# Tuning an antibody Fv against a DUF3088 protein

The target is a DUF3088 domain-containing protein from the Bacteroidota/Chlorobiota group: MKKLFLLKADFQDASRADGKRYFCPDCVMIEGLLSYYPRLLNELEVKYVNFARPRPALVDLLGEENQSCPVLVLENGTFINDTNEIIRHLTENHKIGYSH

The starting antibody Fv: VH: EVKLHQSGAELVNPGASVKISCKAPGYTDDLYVIEWVKQRPGHGLEWIGEIVPRFGRTNYNEKFKDKATFTADTSSNTAYMQLSSLTSDDSAVYYCAKQRYQYWGQGTTVTVSS VL: DIELTQSPSSMYASLGERVTITCKASQDVGYYLNWFQQKPGKSPKTLIYHTSSLQDGVPSRFSGSGSGQDYSLIISSLEFEDMGIYYCLQDYDDILTFGGGTKLELK

Predicted structure:
């Protein structure tokens, strides 16, 4: 089963020292697709990842240099970490709508 | 085998309503779908519909749109199905399921007295 | 709604036999066809999803095949624990439908 990793929203970024809370726009976009096309929840394993690095689940699967989110890990162990290519893959393989 | 916990059996009068609960112990605030299924003796399985609890998004089988109403309480990881205007045809075992990891509830028997 | 017709509605088979159960859809379901087993008094259990993918923990004697409108569940060598009712389900459409079931009994 493919694995989809998303950043958990409402995080702080210690490097900014501003006390603000953030979300990853790309991860929120993909979460929106999961909401509109709930069939994906039967075809993907969705996991949330904390903002802070290291991100052990991603390090263990993909190595230290591949910790970005969103990321889609395919059944053969390869991965897609570009948001537009993730959406394209889901459109072509998982019977969802097309990006306009 | 069974990871979802459903509320207990119901014996109810015709015309009444019943509300069945489905709790997913050990779940966090992950995205998931809860499916609802009806099984009458001798009639197999029927899909009633589904809910995405995080968003309250529902999809009903047209056959059940005037019979069933789905709600959820995400703070308790509990989904609900209310059945209204009960008749003898509503006497069945009702299941909830979470298709991610393929978990099923143990079933809730509803008996509508004559 | 997409109608699923299972065949046979019931059958008897001997231990060690190869068993085939079919599910015919009223339209192309694009490999979105799943198989469930239900034993008396128990909840359904997923066997096969997306035509041929074996659910974790399901014995390798179960397999699925098909395309378009025609799908099959195969038990390569029947065991005593395989008795029960088998259902197909399509999740191609927004409205999911089950087949009528196939009761499998020991001969």
């Amino acid at each position: 089963m493919k694995k989809l990793f998303l950043l958990k929203a409402d995080f702080q970024d210690a490097s900014r020292a501003d006390g603000k809370r953030y979300f990853c726009p790309d991860c929120v976009m993909i979460e929106g697709l999961l909401s509109y096309y709930p069939r994906l929840l039967n075809e993907l394993e969705v996991k949330y990842v904390n903002f802070a690095r290291p991100r052990p689940a991603l390090v263990d699967l993909l190595g230290e240099e591949n910790q970005s989110c969103p990321v889609l890990v395919l059944e053969n162990g390869t991965f897609i970490n570009d948001t537009n290519e993730i959406i394209r893959h889901l459109t072509e393989n998982h019977k969802i709508g097309y990006s306009h | 085998e069974v990871k979802l916990h459903q509320s207990g059996a119901e014996l109810v009068n015709p015309g009444a309503s019943v509300k069945i609960s489905c709790k997913a112990p050990g779940y966090t605030d992950d995205l998931y779908v809860i499916e609802w299924v009806k099984q009458r003796p001798g009639h197999g399985l029927e899909w009633i519909g589904e809910i995405v609890p995080r968003f309250g998004r529902t999809n009903y089988n047209e056959k059940f749109k005037d019979k069933a109403t789905f709600t959820a309480d995400t703070s308790s990881n509990t989904a609900y199905m209310q059945l209204s205007s009960l008749t003898s045809d509503d006497s069945a075992v009702y299941y909830c399921a979470k298709q991610r990891y393929q978990y099923w509830g143990q079933g809730t028997t509803v008996t509508v007295s004559s | 709604d997409i109608e699923l017709t299972q065949s046979p509605s019931s059958m008897y088979a001997s231990l060690g036999e190869r068993v085939t159960i079919t599910c015919k859809a009223s339209q192309d379901v694009g490999y979105y066809l799943n198989w469930f087993q239900q034993k008396p008094g128990k909840s359904p259990k997923t066997l096969i999803y997306h035509t041929s993918s074996l659910q974790d923990g399901v014995p390798s004697r179960f397999s699925g095949s098909g395309s378009g409108q025609d799908y099959s569940l195969i038990i390569s060598s029947l065991e005593f624990e395989d008795m029960g009712i088998y259902y197909c389900l399509q999740d191609y459409d927004d409205i999911l439908t089950f087949g009528g079931g196939t009761k499998l009994e020991l001969k």

The site centres on a helical stretch of the target, from Glu31 to Glu43, with a neighbouring strand and Lys95 alongside. Binder residues are marked HC (heavy chain) or LC (light chain) and numbered sequentially along each chain. Unmarked residues belong to the target.

Initially, HC Leu31, HC Val33, HC Val52 and HC Phe55 cover Leu34, Ser35, Pro38 and Leu41. Salt bridges join HC Glu50 to Arg39 and HC Arg54 to Glu31, while LC Tyr32 and LC Tyr92 rest against Lys95.

All structures and effects on binding here are computed, not measured. Each mutant is compared with the parent sequence, the best design so far.

## HC L31Y and LC Y92V

The interface after these mutations is predicted to be less stable. In the parent, HC Leu31 packs against Leu34 and Leu41, and LC Tyr92 against Lys95. The mutant cannot be placed reliably, so crowding at the first site and lost packing at the second are both possible.

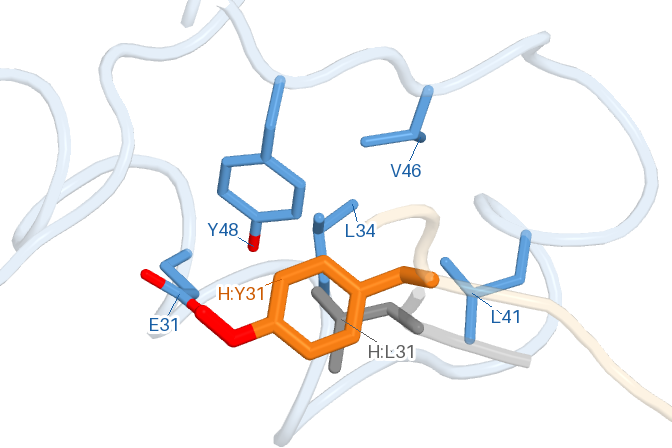
HC L31Y near Leu34 and Leu41, with the old side chain gray, the new one orange and target residues blue. In every panel, a dashed line is a polar contact in that particular model; only those that persist from model to model count as bonds in the text.

## HC E50H and HC R57N

These changes increase the binder's predicted affinity. HC His50 gives up the Arg39 salt bridge and only grazes Pro38, but HC Asn57 hydrogen-bonds to the Ser35 backbone, which the arginine merely brushed. A short, well-placed polar group may outweigh the lost charge pair. Both mutations join the parent sequence.

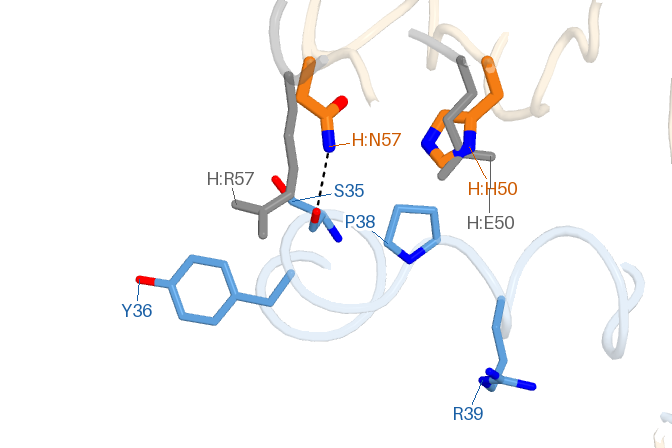
HC E50H and HC R57N with Ser35, Tyr36, Pro38 and Arg39.

## HC Q99L

This mutation may leave the binder about equally potent in the model. HC Gln99 only skims Asn42 and Glu45, and leucine finds no lasting contact, so there seems little to lose. The parent stays.

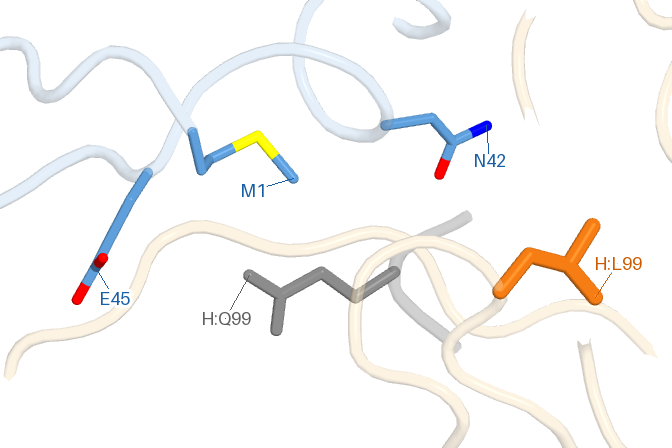
HC Q99L with Met1, Asn42 and Glu45.

## HC R54S and HC F55L

Incorporating this pair is expected to reduce affinity sharply, and no dependable pose emerges. HC Arg54 pairs with Glu31 and bonds to Tyr48, while HC Phe55 covers Glu31, Leu34 and Ser35. Serine and leucine probably lack that reach and breadth. Neither is kept.

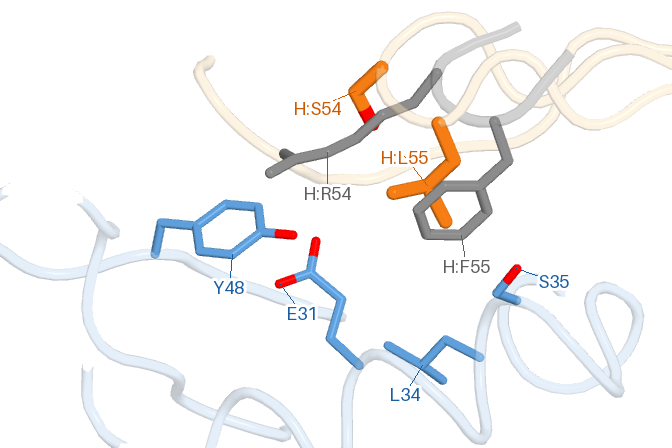
HC R54S and HC F55L with Glu31, Leu34, Ser35 and Tyr48.

## HC R54F and HC F55K

Probably, the modelled binder now holds the target far less tightly. Its pose is again uncertain. The loop still offers a ring and a positive charge, but in reverse order, which suggests that their placement matters. The parent stands.

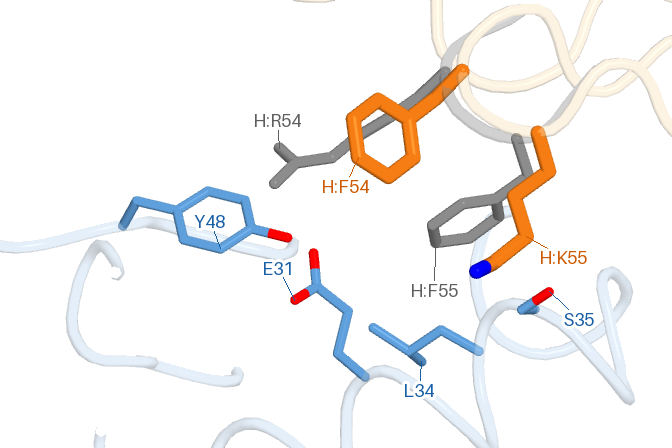
HC R54F and HC F55K, laid onto the parent's pose, with Glu31, Leu34, Ser35 and Tyr48.

## HC V52Y and HC R54N

This pair seems to hurt predicted binding badly, leaving no trustworthy pose. Tyrosine may be too large where HC Val52 meets Pro38 and Leu41, and asparagine cannot form a salt bridge with Glu31. Losing HC Arg54 is common to these last three discarded mutants, though it never changes alone.

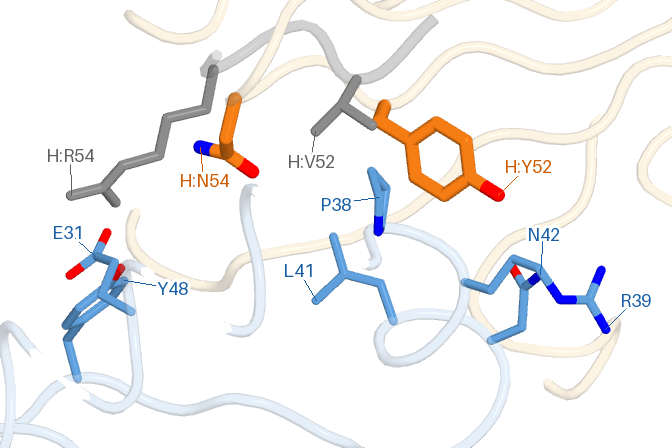
HC V52Y and HC R54N with Glu31, Pro38, Leu41 and Tyr48.

## HC V33I

The modelled interface after V33I is plausibly more stable. Valine packs only on Leu41, whereas isoleucine also reaches Pro38, Arg39 and Asn42, apparently filling spare room against the helix. HC Asp30 also gains a backbone hydrogen bond with Val46. The mutation is carried forward.

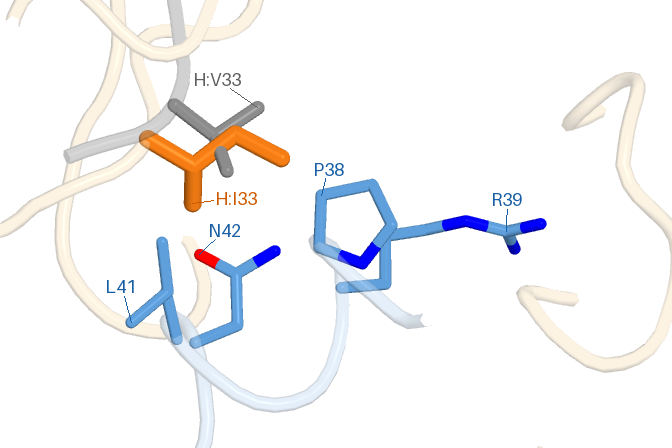
HC V33I with Pro38, Arg39, Leu41 and Asn42.

## LC Y32E

This change leaves predicted affinity about the same. LC Tyr32 packs on Lys95 and bonds to its backbone, while glutamate hardly reaches it. Charge attraction might compensate, but the contacts do not settle this. Tyrosine stays.

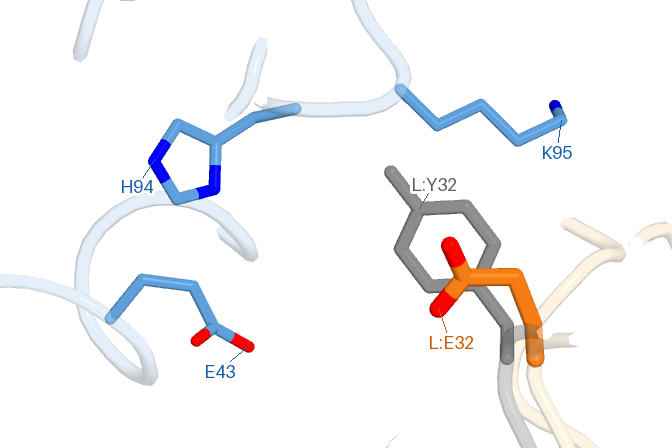
LC Y32E with Glu43, His94 and Lys95.

## HC V52P and HC N57Q

These mutations may make the binder less potent, by prediction. HC Gln57 preserves the bond to the Ser35 backbone, but HC Pro52 loses most of valine's contact with Leu41. That makes proline the likelier cause, although neither is tested alone. Both are dropped.

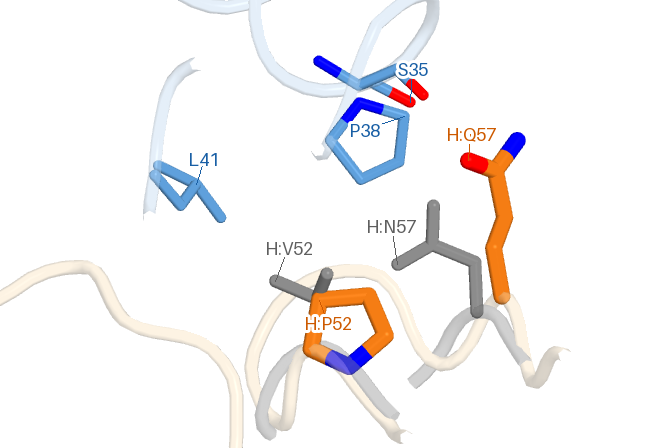
HC V52P and HC N57Q with Ser35, Pro38 and Leu41.

## LC Y31E and LC I95V

Incorporating these is expected to make little difference to affinity. Neither position holds a steady target contact before or after, and hydrogen bonds gained elsewhere seem to offset those lost. The parent is retained.

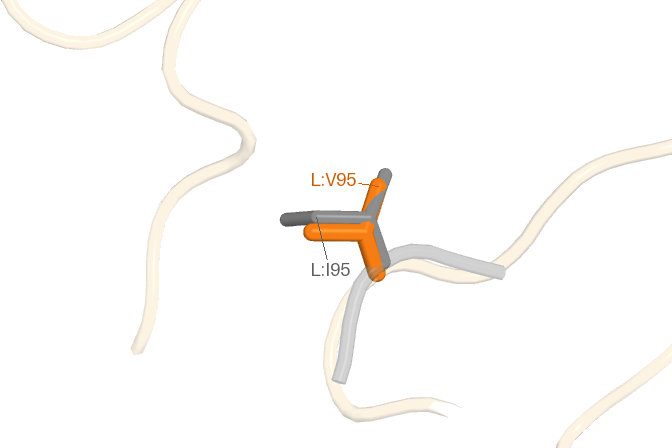
LC I95V, with no target residue close enough to draw.

## HC I33T and HC R100M

This mutant probably binds far less tightly, according to the model. HC Thr33 keeps Leu41 and hydrogen-bonds to Asn42, but loses isoleucine's packing on Pro38 and Arg39. HC Met100 still packs on Met1 and Asn42, yet lacks arginine's charge and the backbone bond to Asn42. Either could be costly, and neither is kept.

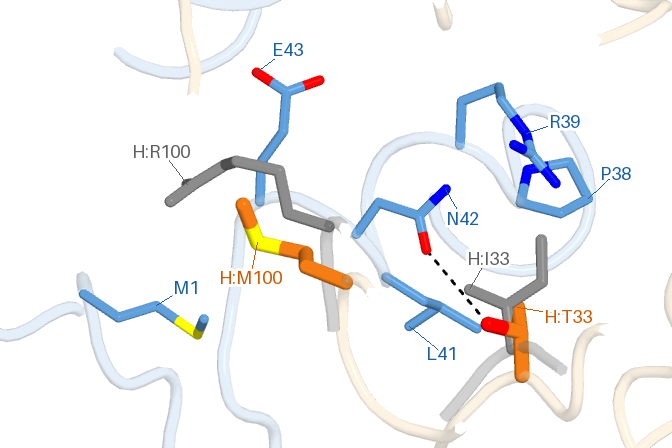
HC I33T and HC R100M with Met1, Pro38, Arg39, Leu41, Asn42 and Glu43.

## HC D29M and LC Y92Q

These seem very damaging to predicted binding, and the mutant has no reliable pose. In the parent, HC Asp29 lies against Glu45 and LC Tyr92 against Lys95. This second setback involving LC Tyr92 hints that its ring matters, though both involve another mutation. The parent stays.

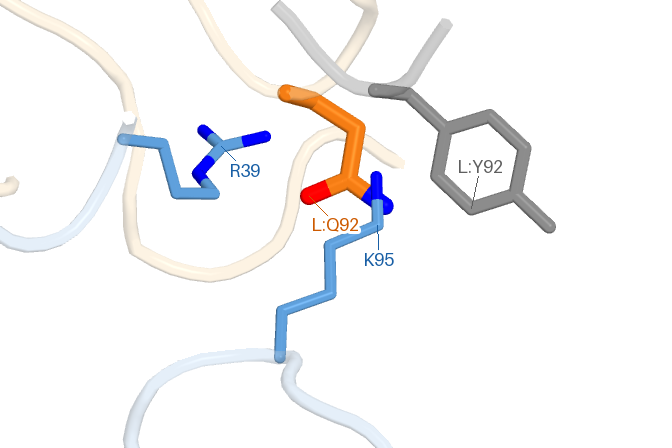
LC Y92Q with Arg39 and Lys95.

## LC D91E

The computed interface is plausibly as stable as before. Aspartate only brushes Arg39, and the longer glutamate brushes Arg39 and Asn42 without forming a salt bridge. It is not adopted.

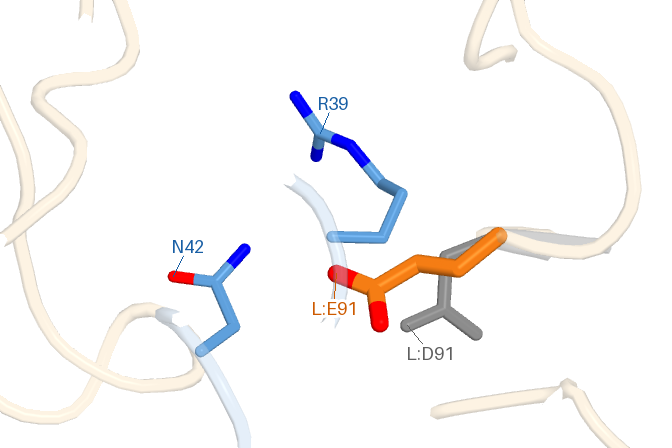
LC D91E with Arg39 and Asn42.

## HC F55W and LC I95T

Together, these raise predicted affinity. HC Trp55 covers Glu31, Leu34 and Ser35 as phenylalanine did, perhaps more fully with its larger ring. LC position 95 has no steady contact either way, so tryptophan is the likelier contributor. Both are kept, even though HC Asn57 loses its bond to Ser35.

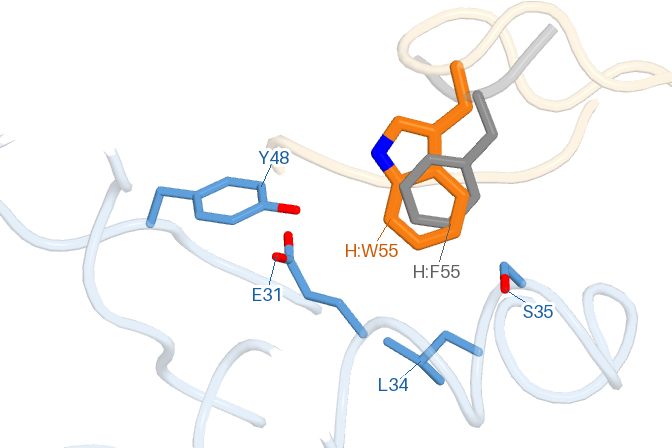
HC F55W with Glu31, Leu34, Ser35 and Tyr48.

## HC Q99L in a new background

This time, Q99L may render the modelled binder less potent. HC Gln99 now packs on Met1 and bonds through its backbone to Asn42, whereas leucine only grazes Asn42. A formerly neutral mutation apparently becomes costly once the position has contacts to lose. Glutamine stays.

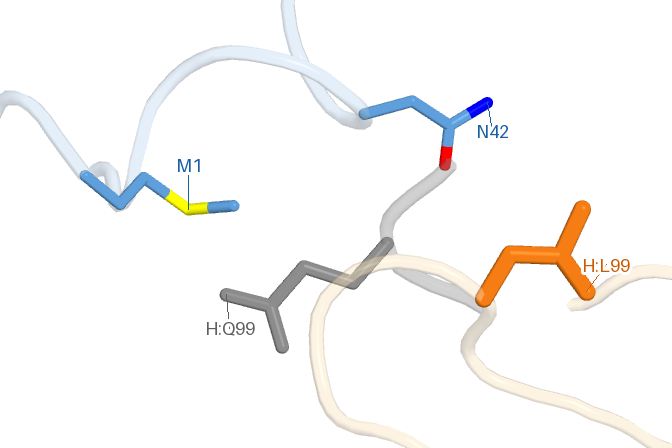
HC Q99L with Met1 and Asn42.

## HC D30E and LC D91G

Incorporating this pair is predicted to boost affinity. LC Gly91 removes a negative charge near Glu43, plausibly easing repulsion. HC Glu30 gives up aspartate's strand contacts and sits near the like-charged Glu45, but HC Asp29 gains a salt bridge to Lys8 and backbone pairing with Tyr48, and HC Leu31 pairs with Val46. A similar shift accompanies V52P with N57Q, so it cannot alone explain the gain. Both mutations are carried forward.

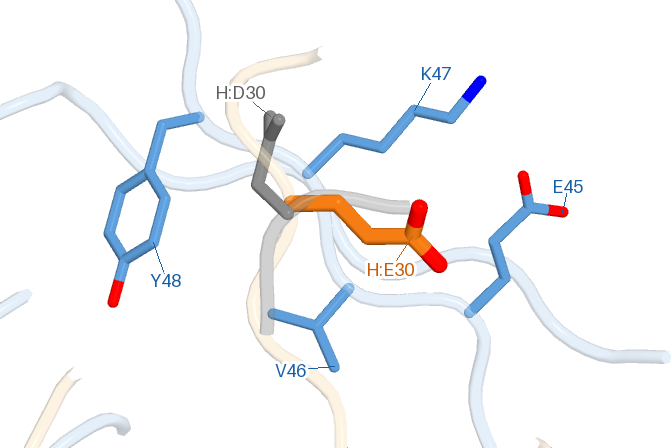
HC D30E with Glu45, Val46, Lys47 and Tyr48.

## LC L96N

L96N probably leaves the modelled binder holding the target more tightly. Leucine packs on Arg39, while asparagine has no steady contact, so the benefit looks indirect. HC Arg100 gains a salt bridge to Glu43, and LC Tyr31 gains hydrogen bonds to His94 and the Asn93 backbone. The mutation is kept.

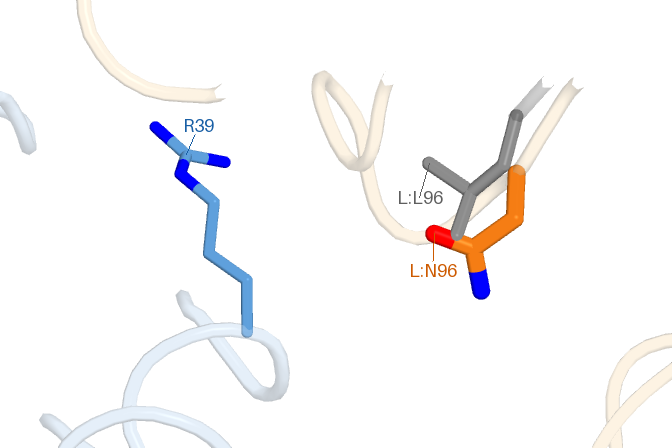
LC L96N with Arg39.

## The resulting design

The best design overall is: VH: EVKLHQSGAELVNPGASVKISCKAPGYTDELYIIEWVKQRPGHGLEWIGHIVPRWGNTNYNEKFKDKATFTADTSSNTAYMQLSSLTSDDSAVYYCAKQRYQYWGQGTTVTVSS VL: DIELTQSPSSMYASLGERVTITCKASQDVGYYLNWFQQKPGKSPKTLIYHTSSLQDGVPSRFSGSGSGQDYSLIISSLEFEDMGIYYCLQGYDDTNTFGGGTKLELK

It carries HC D30E, V33I, E50H, F55W and R57N, plus LC D91G, I95T and L96N. Its predicted binding is far better than at the start, and its interface is modelled with confidence.

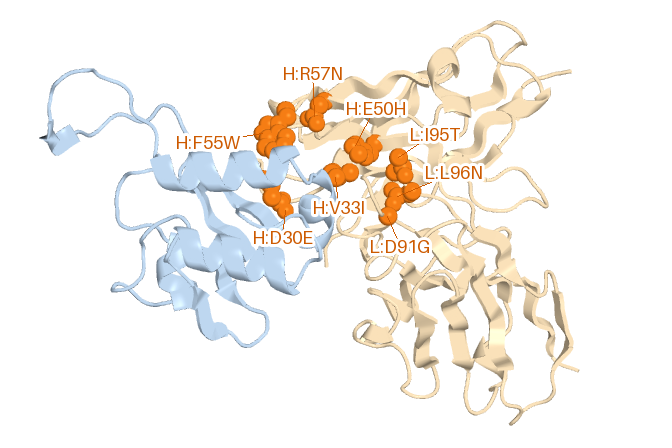
The final complex, with the target pale blue, the binder pale orange and changed side chains as orange spheres.

## What this target wants

The predictions favor hydrophobic cover over Leu34, Pro38 and Leu41: leucine at HC 31, isoleucine at HC 33, valine at HC 52 and a large aromatic at HC 55. Of these, isoleucine has the clearest support, since it is tested alone.

Around that core, they favor HC Asp29 beside Lys8, backbone pairing with Val46 and Tyr48, HC Arg54 against Tyr48, HC Gln99 against Met1 and HC Arg100 beside Glu43. LC Tyr31 and LC Tyr32 finish up bonding around His94, though both tolerated glutamate earlier. Asparagine beats leucine at LC 96, and glycine may suit LC 91.

The changes to avoid, mostly inferred from paired mutations, are replacing HC Arg54 or LC Tyr92, putting tyrosine at HC 31 or HC 52, putting proline at HC 52, and shrinking HC 33 or HC 55. Because contacts shift as mutations accumulate, a substitution that once looked harmless needs checking again in each new parent.